Minibinder mutations against a TonB C-terminal domain

The target was a TonB C-terminal domain-containing protein from Bacteroidota, and the sequence used may be just one domain of it. Its site combined an exposed helix face with nearby strands and loops.

Target sequence: MKILFSVILIGLASLAFSQDTVKYINKEVLVDREPAYPAGEMALYSFIYQNLRFPDAAKKQTIDVEVSVSWEVLTDGSVGNVQFLRKAGYGIDEEIEKLIRSQKFLPCIQEGKIVKMTMMMNLPVQRRADTN

The starting design, a 94-residue helical minibinder: DDDDDDDVIRNFMKFLKTEMKKFSKGDAEELRAEFDKITAEYENYLERKRAGGGGGDDEKDKKAVKEILSELEELMARYQAWKERRRRRRRRRD

Nothing was measured in a binding experiment, and every structure and outcome here was computed by prediction.

The binder's first helix initially lay across target M42, Y45, S46, Y49, Q50 and P124, with its acidic N-terminal end near target R53, F54 and R127. Its third helix met target E41, M42 and Q50. Each mutant was made from the best design so far and compared with it.

F15M, in the binder's first helix, gave a much poorer predicted binder. F15 had rested against target M42, Y45, Y49 and P124, whereas the mutant could not be placed on the target with confidence. Methionine is also hydrophobic, but its flexible chain may have been a poor substitute for a broad, rigid ring in this setting.

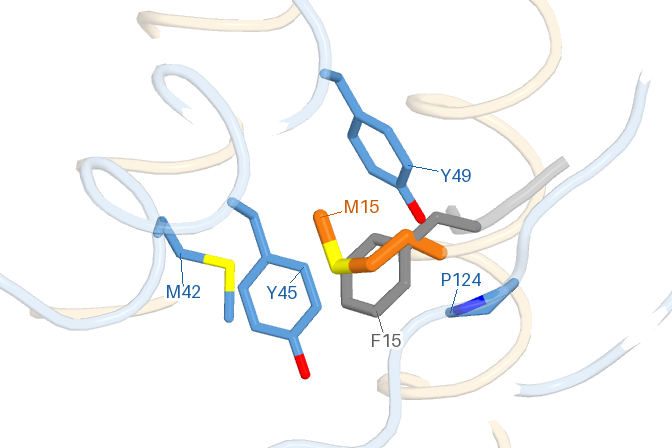
F15M beside target M42, Y45, Y49 and P124, with the old side chain gray, the new one orange and target residues blue. Each close-up shows one of several predicted models, with close polar atoms joined by dashes; some don't hold up in repeat predictions, and the text doesn't count them.

Predicted binding was also far poorer with M76G, in the third helix. Binder M76 had lain against target M42, and without it no reliable complex emerged. Glycine removes the side chain and tends to destabilize helices, so either effect could have been responsible.

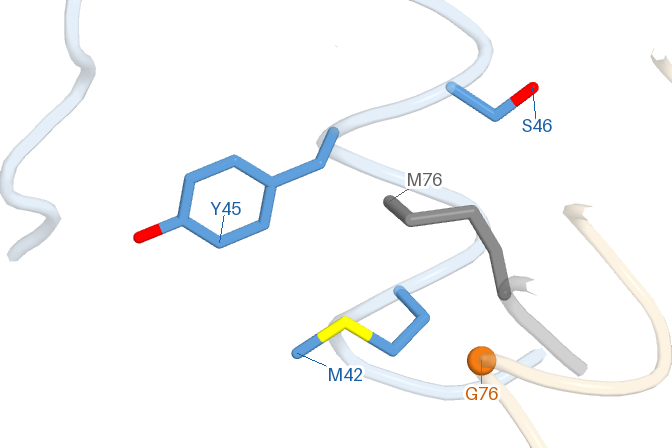
M76G with target M42, Y45 and S46.

The D7H mutant was a poorer predicted binder. Binder D7, early in the first helix, had contacted target F54 and formed a salt bridge with target R127. Histidine still touched both but offered R127 a hydrogen bond instead, which suggested that the negative charge was useful here.

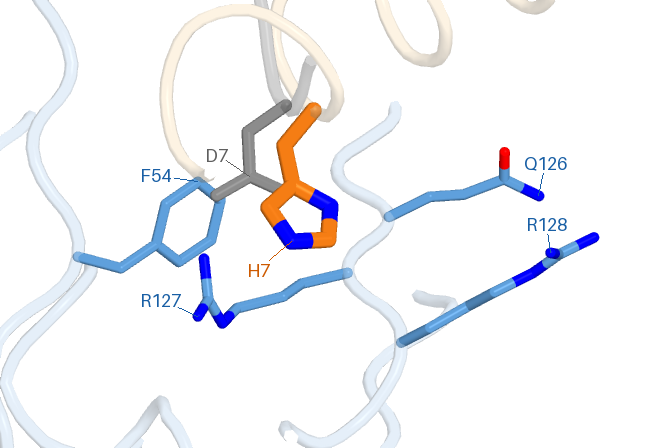
D7H near target F54, Q126, R127 and R128.

N11Y made the design a far poorer predicted binder. One turn along from D7, binder N11 had sat against target Y49 and hydrogen-bonded to the backbone of target Q126. The mutant's placement was uncertain. A tyrosine was probably too long to fit where a small amide had reached the target's main chain.

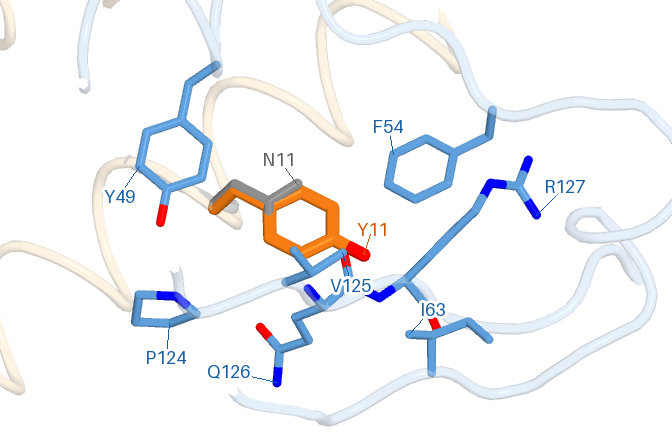
N11Y, overlaid on the earlier design's pose, with target Y49, F54, I63 and P124 to R127.

A much poorer predicted binder came from Q80R, in the third helix. Binder Q80 had hydrogen-bonded to the backbone of target E41 and M42 while leaning on M42. No dependable arrangement was found with arginine. Although the acidic E41 was close, a longer, charged side chain probably could not reproduce glutamine's fit against the backbone.

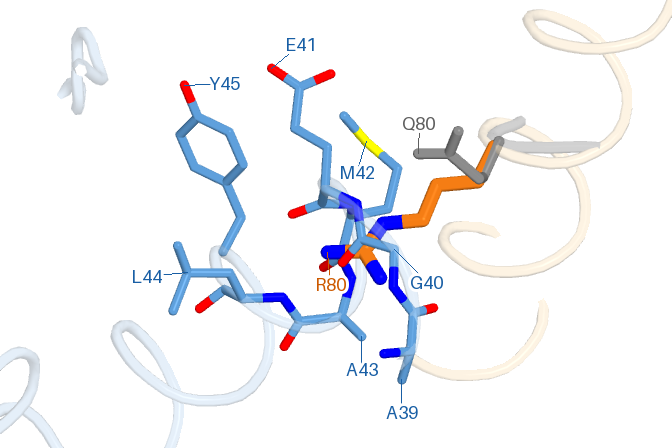
Q80R, overlaid on the earlier design's pose, with target A39 to Y45.

Together, D7F, F15M and M76N produced a far poorer predicted binder, with no well-defined position on the target. They removed the charge facing target R127, took the ring out of the hydrophobic patch and put a polar group beside target M42. F15M had been very damaging alone, so the cost of the other two could not be judged.

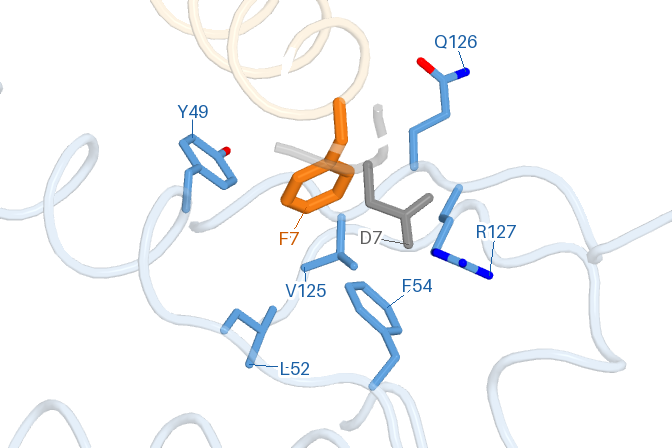
D7F with target Y49, L52, F54, V125, Q126 and R127.

With N11D, the design was a much poorer predicted binder and had no trustworthy docking. Aspartate is nearly the size of asparagine, but it is charged and cannot normally donate a hydrogen bond. Taken with N11Y, this suggested that the contact with the backbone of target Q126 needed the amide's chemistry as well as its size.

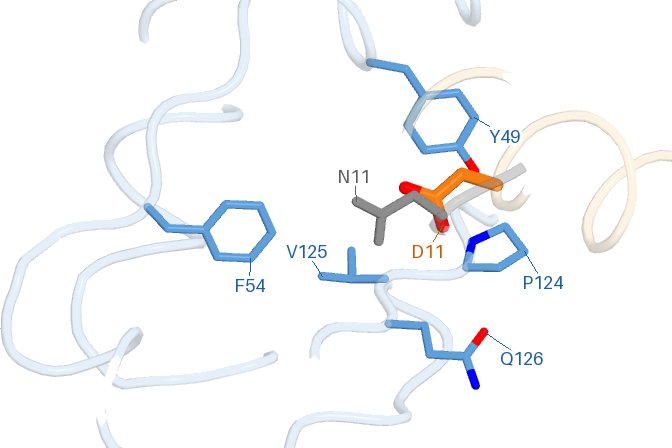
N11D beside target Y49, F54, P124, V125 and Q126.

D94E, at the binder's C-terminus, left predicted binding essentially unchanged and was not kept. D94 had only grazed target K27, and the glutamate made no lasting contact. This loop residue seemed to lie outside the working interface.

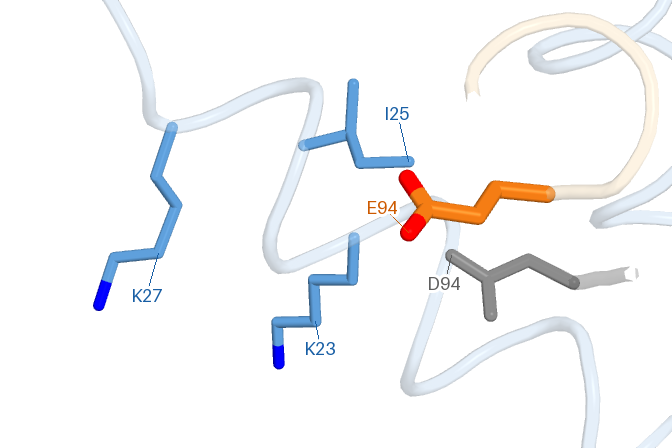
D94E near target K23, I25 and K27.

The F15Y mutant was a far poorer predicted binder. Tyrosine kept the ring that had met target M42, Y45, Y49 and P124, yet the complex could no longer be modelled reliably. The added hydroxyl may have lacked room or a hydrogen-bond partner in this largely nonpolar patch.

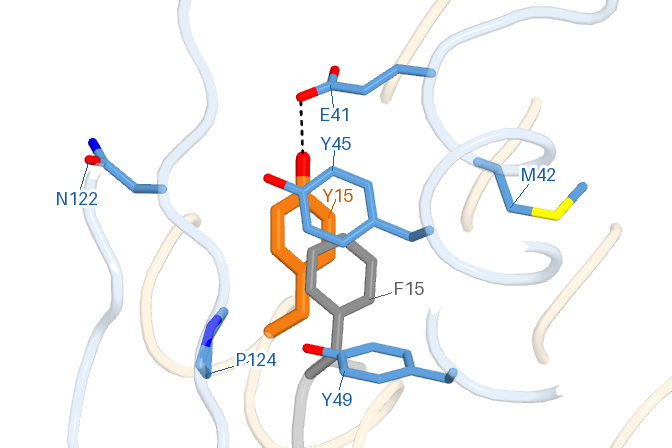
F15Y with target E41, M42, Y45, Y49, N122 and P124.

Combining D7N, N11H and F15K gave a much poorer predicted binder, with no convincing bound position. The mutations neutralized the partner of target R127, replaced the amide facing target Q126 and put a charge among the target tyrosines. Each was a plausible cause, and this mutant could not separate them.

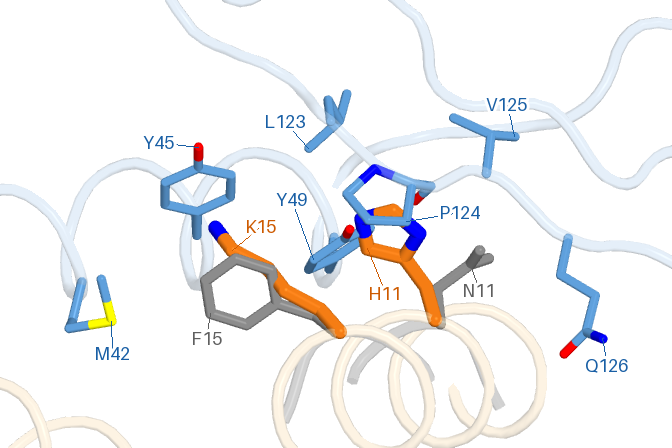
N11H and F15K, overlaid on the earlier design's pose, with target M42, Y45, Y49 and L123 to Q126.

K14A, in the first helix, gave a better predicted binder and was carried forward. Binder K14 had only brushed target D64 and Q126, whereas alanine settled against Q126. A small side chain that favors helices probably suited the approach to this strand better than a long, mobile lysine.

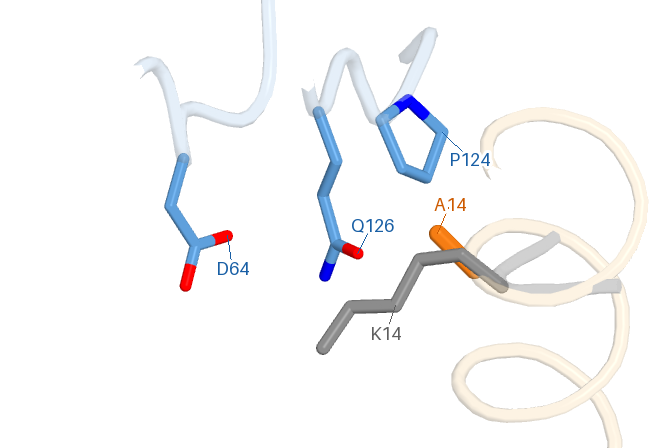
K14A beside target D64, P124 and Q126.

Added to that design, F15V made a far poorer predicted binder. Valine still touched target Y45, Y49 and P124 but did not reach M42. Elsewhere, binder D7 lost its packing with target F54, binder F12 left target Q50, and binder A14 shifted from target Q126 to P124. Binder Q80 picked up target G40, while binder E19 came near the like charge of target E41. The smaller side chain seemed to leave the patch underfilled in this design and let the helix shift.

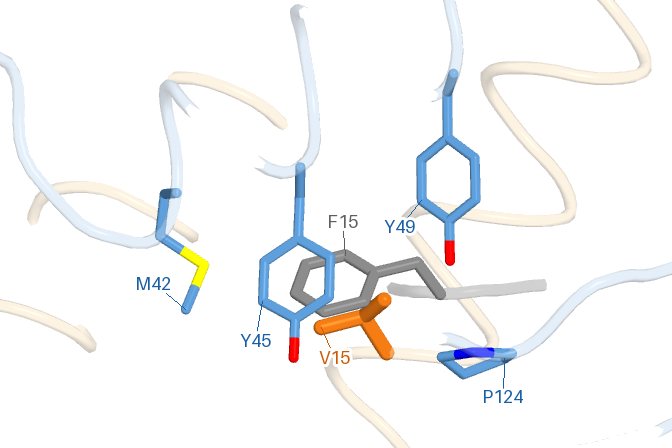
F15V with target M42, Y45, Y49 and P124.

The R10V mutant was a better predicted binder and became the best design so far, retaining K14A. Binder R10, in the first helix, had been close to target R128, another positive charge. Valine removed that pairing and nestled against target Q126, and binder D4 lay more closely against target R53. Relief of repulsion and the new nonpolar contact could both have helped.

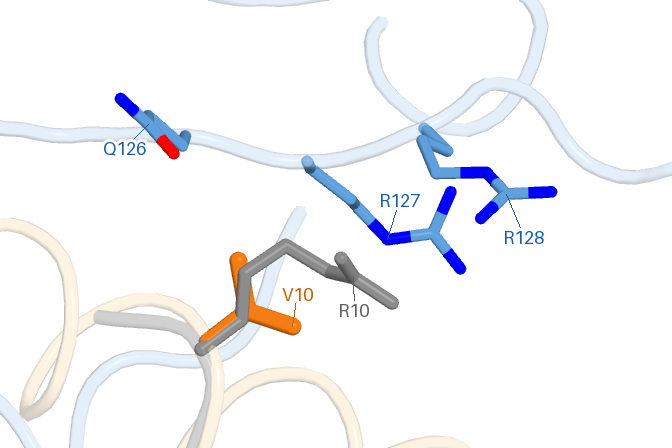
R10V near target Q126, R127 and R128.

D4E gave neither a better nor a poorer predicted binder and was set aside. Near the start of the first helix, both acids lay against target R53 and formed a salt bridge with it. The flexible arginine apparently accommodated either length.

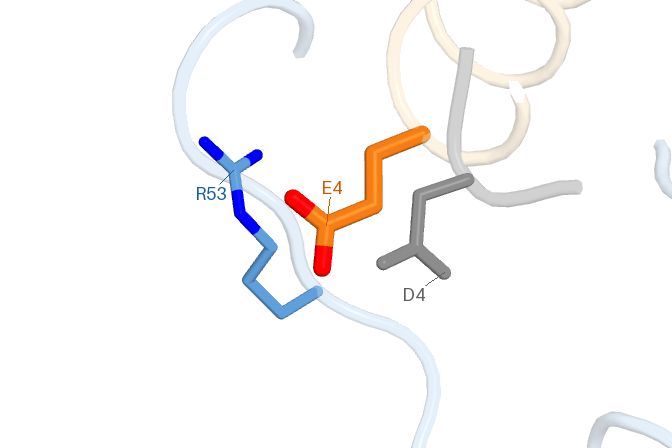
D4E with target R53.

D4H, F15V and T18M together yielded a better predicted binder, and all three were carried forward. Binder H4 gave up the salt bridge with target R53, instead touching target Q50 and hydrogen-bonding to its backbone. V15 again met target Y45, Y49 and P124. Binder T18 had scarcely reached target E66 and P124, but methionine lay across E66, N122 and P124. Binder N11 gained packing with target Q126 and binder A14 with target P124, while binder V8 left target Y49 and binder E19 approached target E41.

The same valine had been very costly without these partners. The longer M18 may have compensated by covering the neighboring strand surface, but T18M was never tested alone, and R10V was now present too. The gain could be credited only to the combination.

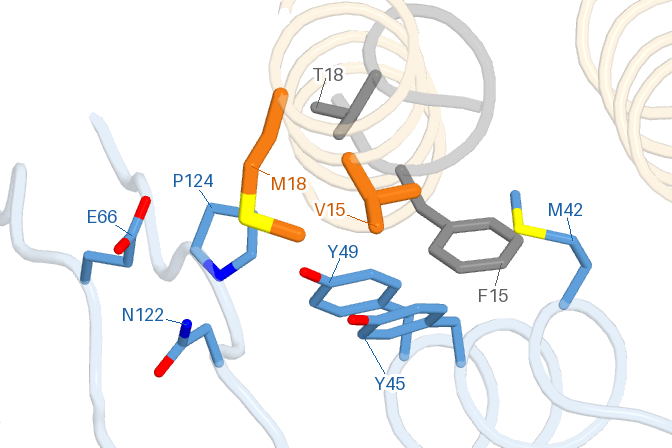
F15V and T18M with target M42, Y45, Y49, E66, N122 and P124.

H4A was about as good a predicted binder as the best design so far and was not adopted. Alanine lost the histidine's contacts with target Q50 and formed no stable replacement. Those contacts therefore seemed dispensable, and were unlikely to explain the preceding gain.

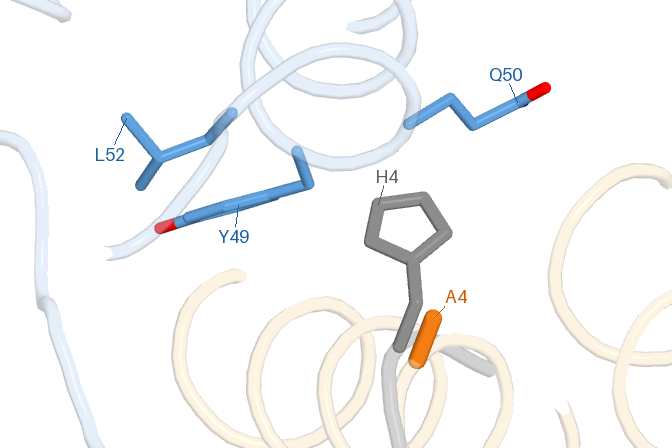
H4A near target Y49, Q50 and L52.

Predicted binding stayed much the same with the binder mutations F12M, E41K and R50A, which were not retained. F12, in the first helix, had covered target S46, Y49 and Q50. Methionine kept S46 and Q50, and binder V8 regained Y49, perhaps making up for the missing ring. Binder positions 41 and 50, in the second helix, had no persistent contact with the target before or after.

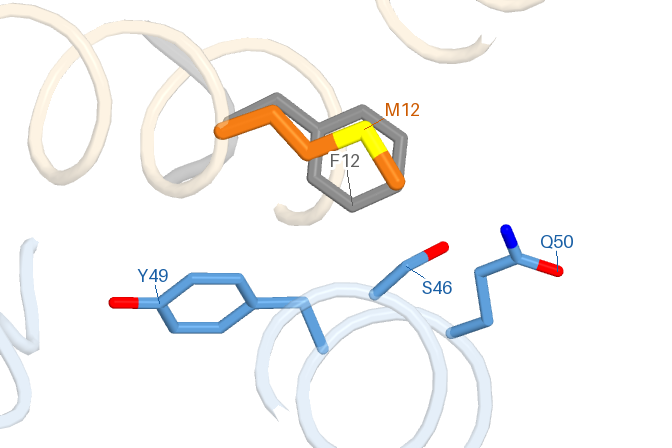
F12M with target S46, Y49 and Q50.

Y79E, in the third helix, resulted in a poorer predicted binder. The ring of binder Y79 had pressed against target M42, which glutamate hardly reached. As with M76G, the loss was consistent with M42 needing nonpolar cover.

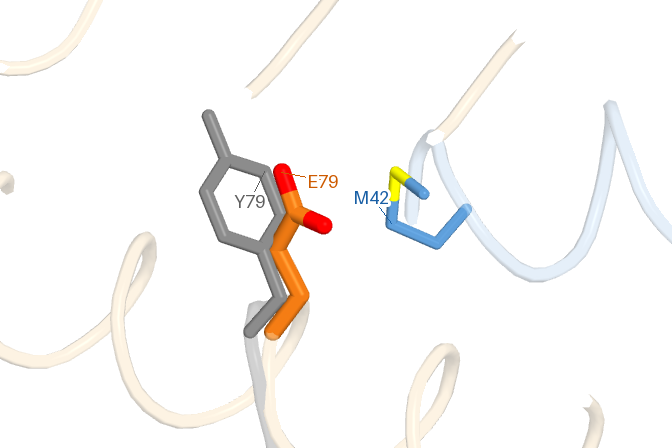
Y79E beside target M42.

The best design overall carried D4H, R10V, K14A, F15V and T18M. It was a far better predicted binder than the starting design, and its interface was modelled with confidence.

Final sequence: DDDHDDDVIVNFMAVLKMEMKKFSKGDAEELRAEFDKITAEYENYLERKRAGGGGGDDEKDKKAVKEILSELEELMARYQAWKERRRRRRRRRD

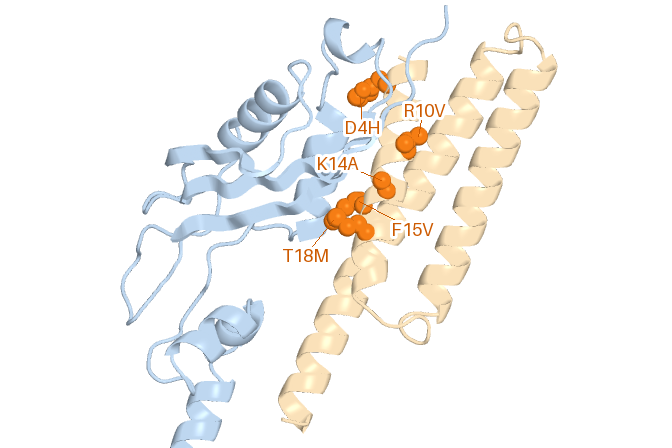
The whole final complex, with the target pale blue, the binder pale orange and side chains that differ from the start as orange spheres.

For this target, the predictions favored a hydrophobic helix face over target Y45, Y49 and P124, held in place by specific polar contacts. Those came from an acid at binder position 7 facing target R127, an asparagine at 11 reaching the backbone of target Q126, and a glutamine at 80 reaching the backbone of target E41 and M42. Target M42 was best covered by large, mostly nonpolar side chains such as binder M76 and Y79. Beside target Q126, small nonpolar residues at binder positions 10 and 14 were preferred to long, positive ones.

Binder position 15 depended on its neighbors. Phenylalanine was favored over every single replacement tried, and valine did well only in a design that also had H4, V10 and M18, the last extending onto target E66, N122 and P124. Positions 4 and 94 tolerated the single changes tried, and 12, 41 and 50 tolerated a joint change. The predictions argued against bulk or charge at 11, a hydroxyl or charge at 15, arginine at 80, stripping the cover from target M42, and placing a positive charge beside target R128.